Mutating a minibinder against a DNA polymerase beta thumb domain-containing protein

The target was a DNA polymerase beta thumb domain-containing protein from a marine sediment metagenome.

Target sequence: MELERAQAIAAALVKELQPFCEEIMVAGSIRRQRPLVKDIDLVIIPANQGQLAVKLHAMGCRFGGPKAQRLQYKGANVDIYIATVETFPMLVLVRTGSGAFNRDLAIRAKGQGLHFAADGRGILNKDGQRVAWLSEGEILGTLGLPYIEPSRRERL

Starting binder sequence: MELSEEDRELLEELIEELRRHYAERGRRFTRAEAERVRLIVAVNAARIASGAMSLESYPEWFIDSNREIFEEDDARAIVSHVQKILSR

The predicted pose of the binder on its target:
Amino acid sequence: MELERAQAIAAALVKELQPFCEEIMVAGSIRRQRPLVKDIDLVIIPANQGQLAVKLHAMGCRFGGPKAQRLQYKGANVDIYIATVETFPMLVLVRTGSGAFNRDLAIRAKGQGLHFAADGRGILNKDGQRVAWLSEGEILGTLGLPYIEPSRRERL
Amino acid sequence: MELSEEDRELLEELIEELRRHYAERGRRFTRAEAERVRLIVAVNAARIASGAMSLESYPEWFIDSNREIFEEDDARAIVSHVQKILSR
């Protein structure tokens, strides 16, 4: 679908879910401003996990686990990723992508003796301790990169 | 390490200042947002105190690195707070 239509669908969905969320972010190719969008990706910190689950079920969500939910909304495929305050920045980075950008970051981290923990833990050192996780800027900066706008994240 | 009573009071002043800024923009300041600010302050102050992060470059770094999260006034309030707790 065209970006403008995807943005309108995502905005309507965010409006419906907002009462059930502490934080909600549209990620994926919409955030990267791609002219053609296949799926809608959301990263959510629930306000109340049970109430969000009930809302998603009422909207037709039947598949997924506690960290990822999948539904159709207004003819679009929607993936919803559940985060905490601590995992939200890294999950937003990962789910914004692109996939190639994430792979490039993971290779860069490995070259510095670090680990790119895409599950939301952030950048880890050799002892498994988190060294960057509080913002996208911190994560990129720890890898020696400036802040990179989402629209420039197709590849390093 | 436990915060001093003075440090706790300063942190609550920061949280209240951010809440006012959000309210002026018609936004709620959520529990998750307050928790994030508390974590940022704790981690950034500890890193600056240990020498793992530069105090001199911290204001510009913080504002640039968090421009997608914080309006400049909010970022400056956080930076000012971190500087205050480190100056004592």

All structures and outcomes here are computed predictions, and none has been tested by experiment.

The first trial changed the binder's R to N at position 31, in its second helix, and the predicted effect was inconsequential. R31 had made a hydrogen bond to the target's E22 through its backbone, and N31 did the same. A backbone bond can survive a change of side chain, which probably explains the tolerance. The starting design remained the reference, the best design so far and the basis for the next mutation.

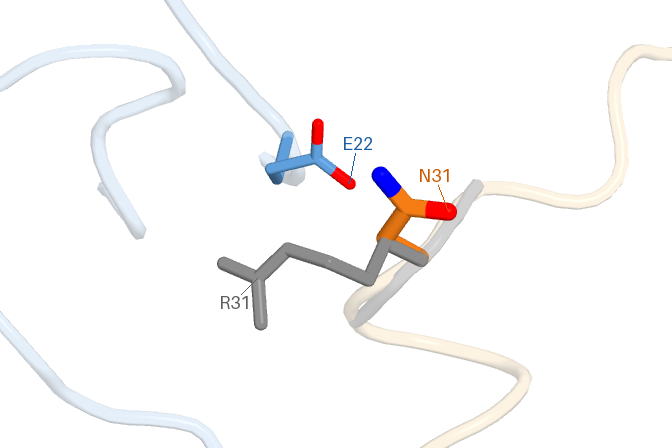
R to N at binder position 31 beside the target's E22, with the old side chain in gray, the new one in orange and the target residue in blue. These views use one predicted model apiece and draw its polar contacts as dashes; only those that persist from model to model count as bonds in the text.

When R to I at position 36 was put into the same helix, predicted affinity fell sharply. R36 had formed a salt bridge with E23, on a strand of the target. With isoleucine there, the binder could no longer be placed on the target with confidence. A short, uncharged side chain cannot replace arginine's pairing with a carboxylate, so the missing salt bridge was a likely cause. R36 was kept.

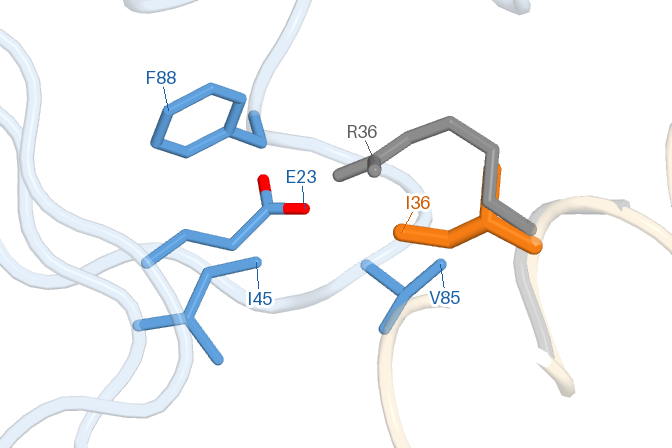
R to I at binder position 36, with the variant laid onto the earlier design's pose near the target's E23, I45, V85 and F88.

The next trial was N to I at position 44, also in the second helix, and predicted affinity worsened. Both side chains only grazed the target's L134, so the added hydrophobicity found little to rest against. The binder's R36 gained a contact with the target's V85, but the contacts gave no clear reason for the decline. The mutation was discarded.

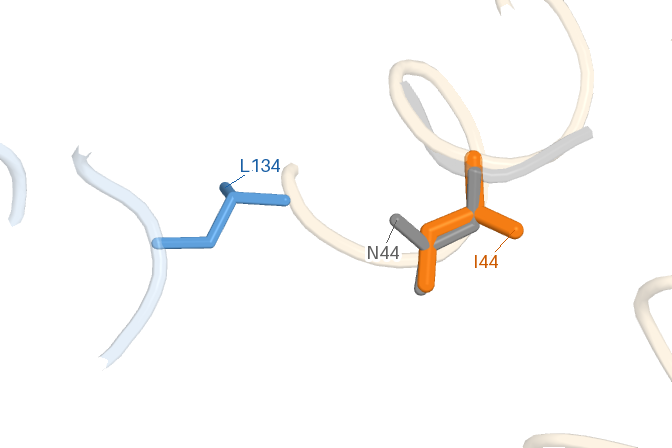
N to I at binder position 44, shown with the target's L134.

For the binder in complex with the target, S to T at position 65, in the third helix, was predicted to enhance affinity. S65 had rested against the target's G137, whereas T65 reached both G137 and E138. Threonine keeps serine's hydroxyl and adds a methyl group, which may have filled the space against this target helix more snugly. The gain came even though the binder's W61 lost contact with the target's E138 and the binder's R67 lost its salt bridge to the target's E149. This variant became the reference.

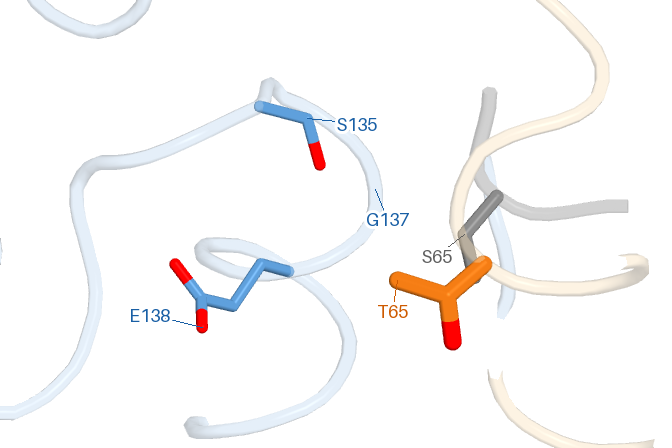
S to T at binder position 65, shown with the target's S135, G137 and E138.

With R to V at position 67, two residues along the third helix, modelled binding weakened. R67 had only brushed the target's Y147, while V67 packed against it. Elsewhere, the binder's T65 gained a backbone hydrogen bond to the target's S135, and the binder's L39 lost contact with the target's W133. These mixed changes did not clearly account for the result, but they showed that a new hydrophobic contact need not make a better design. The reference stayed as it was.

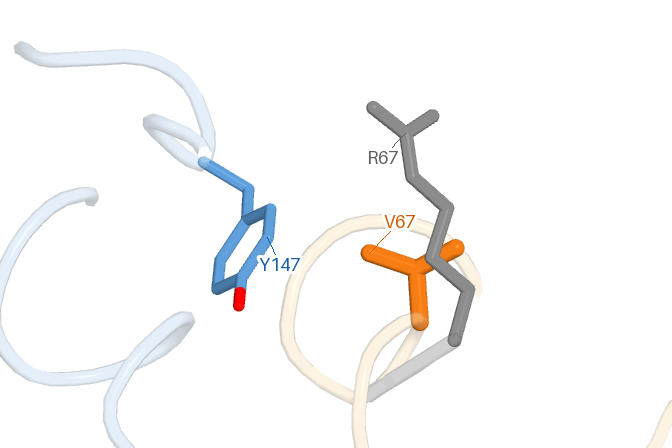
R to V at binder position 67, shown with the target's Y147.

E to A at position 35, in the second helix, was assessed next, and its predicted effect was negligible. Both glutamate and alanine lay against the target's V85, suggesting that this contact needed only the part of the side chain nearest the backbone. The binder's L39 again lost touch with the target's W133, this time with no evident penalty. The mutation was not carried forward.

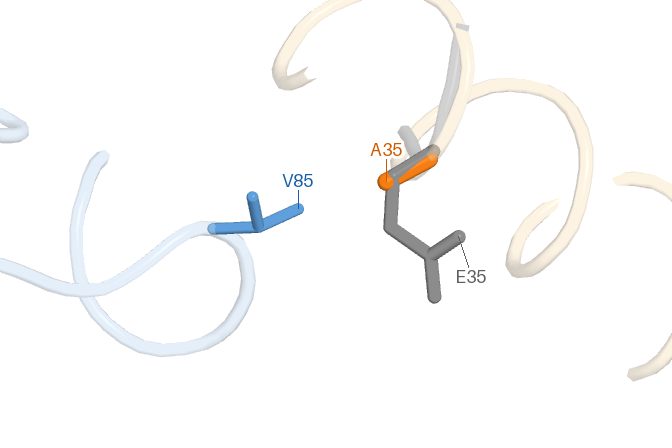
E to A at binder position 35, shown with the target's V85.

Putting E to W at position 68 into the third helix lowered predicted affinity. E68 had packed against the target's Y147 while sitting near the like charge of its E149. Tryptophan removed that charge and touched both residues, which looked favorable on paper. The contacts did not explain the loss, although a bulky ring may have been a poor match for this partly charged surface. E68 was retained.

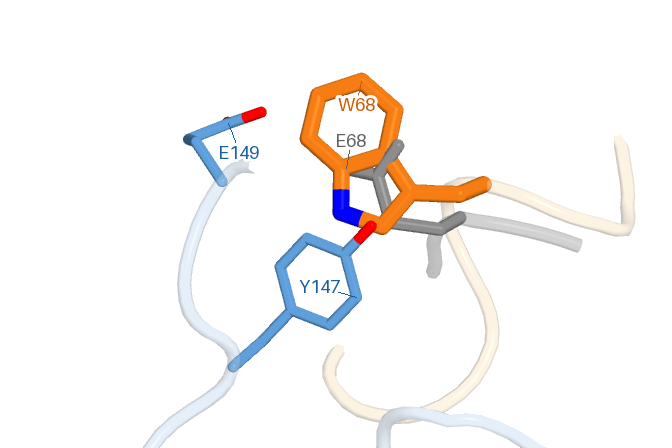
E to W at binder position 68, shown with the target's Y147 and E149.

The following trial was V to L at position 43, in the second helix, and predicted affinity was far worse. V43 had packed against W133 and L134 in a target loop, and L43 met the same pair. Leucine is one carbon larger and branches farther from the backbone, so it may have fitted badly in a space that suited valine. That is an inference from shape, since the contact partners were unchanged. Valine stayed.

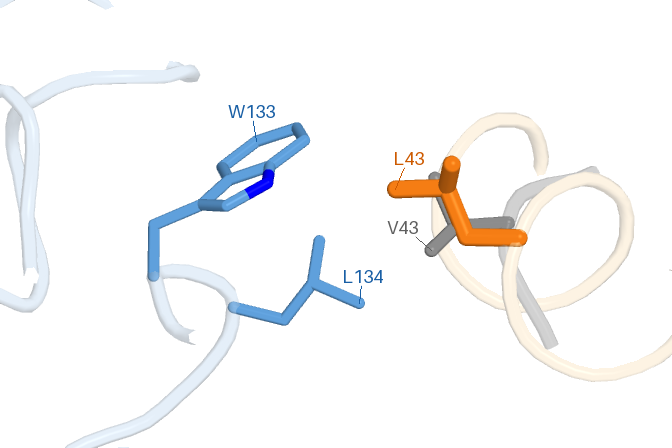
V to L at binder position 43, shown with the target's W133 and L134.

In the modelled complex, I to F at position 40 was an affinity-neutral change. This residue lay one helical turn from the binder's V43, and both isoleucine and phenylalanine packed against the target's L134. The binder's L39 lost its contact with the target's W133. Position 40 apparently had room for a larger hydrophobic group but gained nothing from it, and the reference was unchanged.

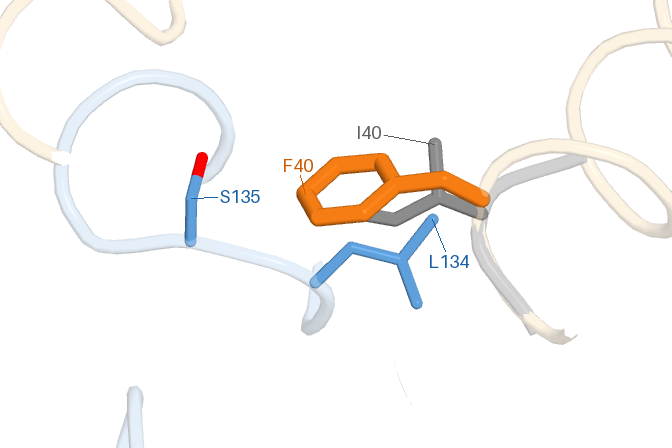
I to F at binder position 40, shown with the target's L134 and S135.

With R to Y at position 36, predicted binding weakened greatly. As with isoleucine, the binder had no reliable placement on the target. Tyrosine is long and can donate a hydrogen bond, but it lacks the positive charge that paired R36 with the target's E23. Two quite different uncharged replacements had now fared alike, which pointed to that salt bridge as an anchor. R36 was kept again.

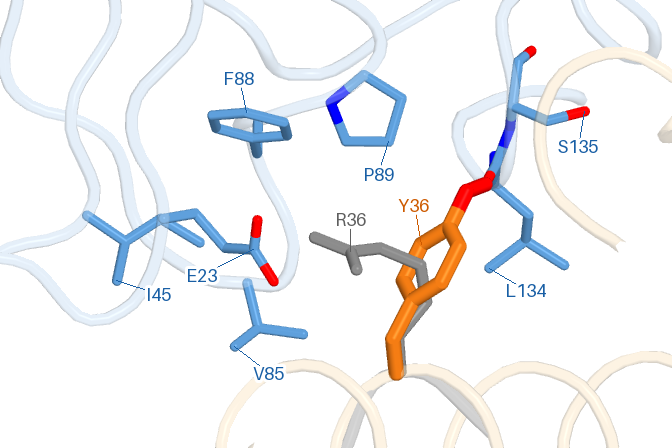
R to Y at binder position 36, shown with the target's E23, I45, V85, F88, P89, L134 and S135.

E to Q at position 33, near the start of the second helix, was evaluated and predicted to make little difference. E33 had placed its negative charge close to the target's E23. Glutamine, similar in size but neutral, made only glancing contact with that residue. Removing the apparent repulsion was therefore not enough to help, and the mutation was set aside.

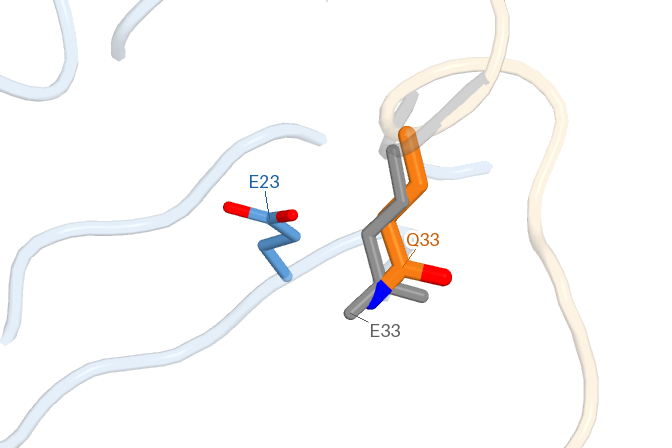
E to Q at binder position 33, shown with the target's E23.

When E to S at position 33 was put into the binder, predicted affinity rose. Serine made no lasting contact with the target, and the new interactions appeared nearby. The binder's R28, in the loop before the second helix, packed against the target's Q18 and formed a hydrogen bond to the backbone of its C21. The binder's T30 added a hydrogen bond to the backbone of the target's E22. Since glutamine had also removed the charge without benefit, serine's small size may have been what let the loop settle against the target. This variant, carrying T65 and S33, became the reference.

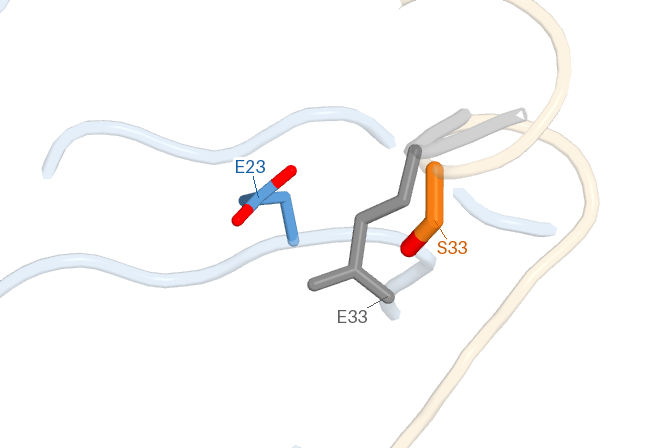
E to S at binder position 33, shown with the target's E23.

R to V at position 67 was then tried on the new reference, and predicted affinity was maintained. Once more, valine packed against the target's Y147 where arginine had scarcely reached it. The same mutation had been unfavorable before S33 was introduced, so its effect may have depended on the rest of the binder. It helped in neither setting and was not adopted.

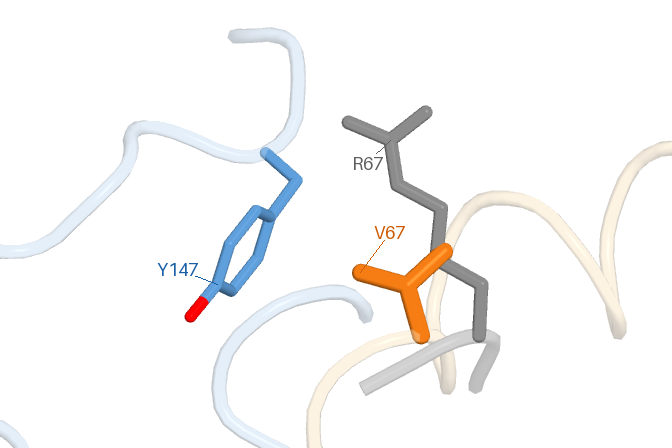
R to V at binder position 67 in the design carrying S33, shown with the target's Y147.

For the bound design, R to L at position 67 was computed to be neutral for affinity. Leucine formed no persistent target contact, giving up even arginine's light touch on the target's Y147. Arginine, valine and leucine thus performed similarly in this background, suggesting that the position contributed little to the interface. R67 remained.

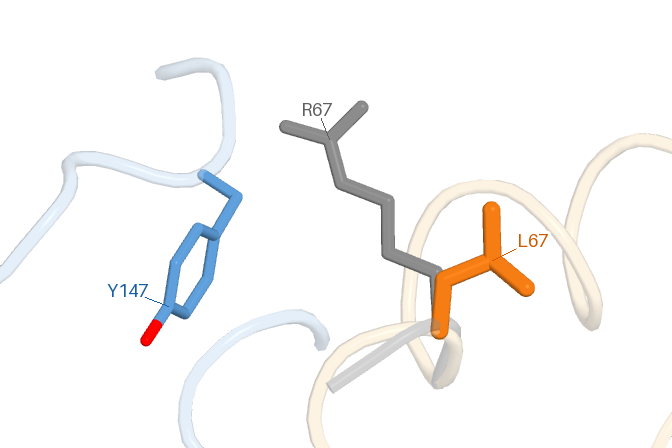
R to L at binder position 67, shown with the target's Y147.

With E to A at position 24, in the first helix, predicted binding held steady. Neither side chain had a stable contact with the target. Alanine generally suits a helix, but any such benefit did not show in the outcome, and the reference stood.

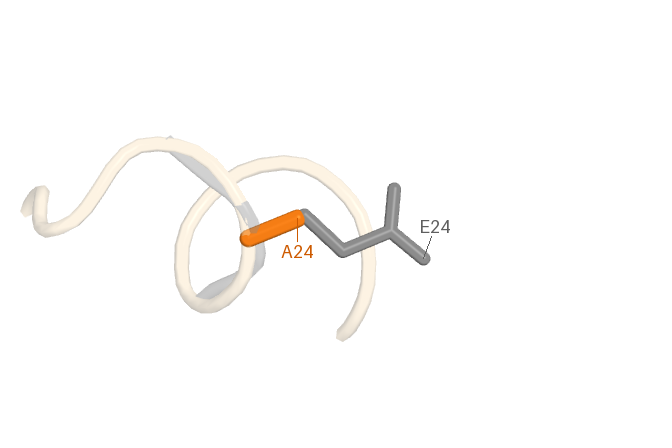
E to A at binder position 24, with no target residue close enough to be drawn.

Another trial examined R to E at position 31, and the predicted effect was minor at most. In the current reference, R31 made a salt bridge to the target's E22 as well as its backbone hydrogen bond. Glutamate kept only the backbone bond. The binder's T30 and E68 also lost their hydrogen bonds to the backbone of the target's E22 and G137, respectively. Tolerance of a full charge reversal suggested that this salt bridge mattered far less than the one at position 36. The mutation was not kept.

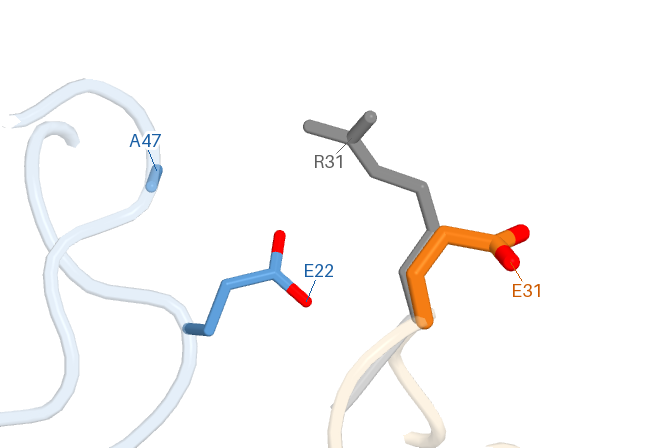
R to E at binder position 31, shown with the target's E22 and A47.

When R to K at position 31 was introduced, predicted affinity held. Lysine preserved the positive charge but did not reproduce the salt bridge to the target's E22, while the backbone hydrogen bond persisted. Neutral, acidic and basic replacements had all been tolerated here, consistent with the main chain doing the useful work. The reference was retained.

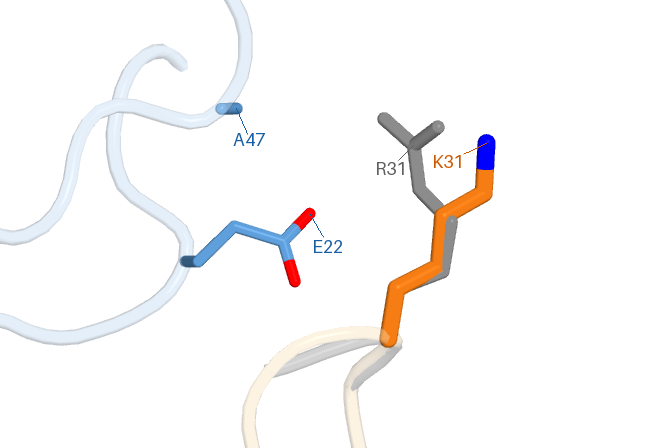
R to K at binder position 31, shown with the target's E22 and A47.

The best design overall carried two mutations, S to T at position 65 and E to S at position 33. It was predicted to bind far better than the starting design, and its interface was modelled with confidence.

Final binder sequence: MELSEEDRELLEELIEELRRHYAERGRRFTRASAERVRLIVAVNAARIASGAMSLESYPEWFIDTNREIFEEDDARAIVSHVQKILSR

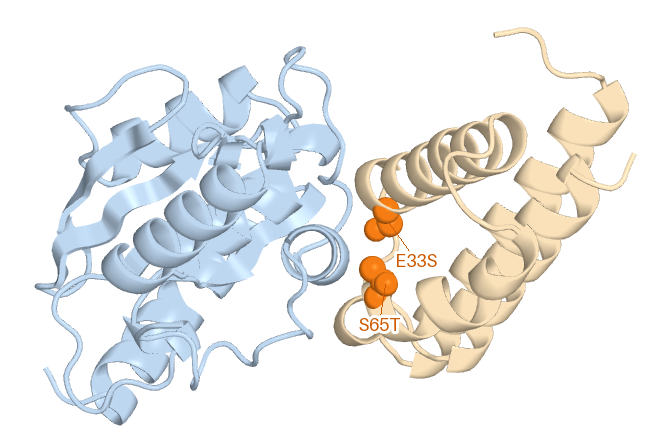
The whole final complex, with the target in pale blue, the binder in pale orange and the side chains that differ from the start as orange spheres.

Against this target, the predictions favor a binder that engages the acidic strand residues E22 and E23 together with the stretch from V131 to E138. At the strand, they favor arginine at binder position 36 to pair with the target's E23, and a small serine at binder position 33. The binder's R28 and T30, with the backbone at positions 31 and 32, supply hydrogen bonds around the target's C21 and E22. The side chain at binder position 31 can vary widely.

Over the target's W133 and L134, the predictions favor hydrophobic side chains of the right shape, supplied by the binder's L39, I40 and V43. Position 40 accepts phenylalanine, whereas position 43 prefers valine to leucine. Threonine is favored at binder position 65, against the target's G137 and E138. The model also places the binder's R47 against the target's V131 backbone and E138, and the binder's N66 and I69 against the target's S135, although these positions were not varied.

The mutations to avoid, on these predictions, are uncharged replacements at binder position 36, leucine at 43, isoleucine at 44 and tryptophan at 68. Hydrophobic residues at 67 offer no expected gain. Throughout, the predictions favor keeping the anchoring salt bridge and making small adjustments in fit over adding hydrophobic bulk.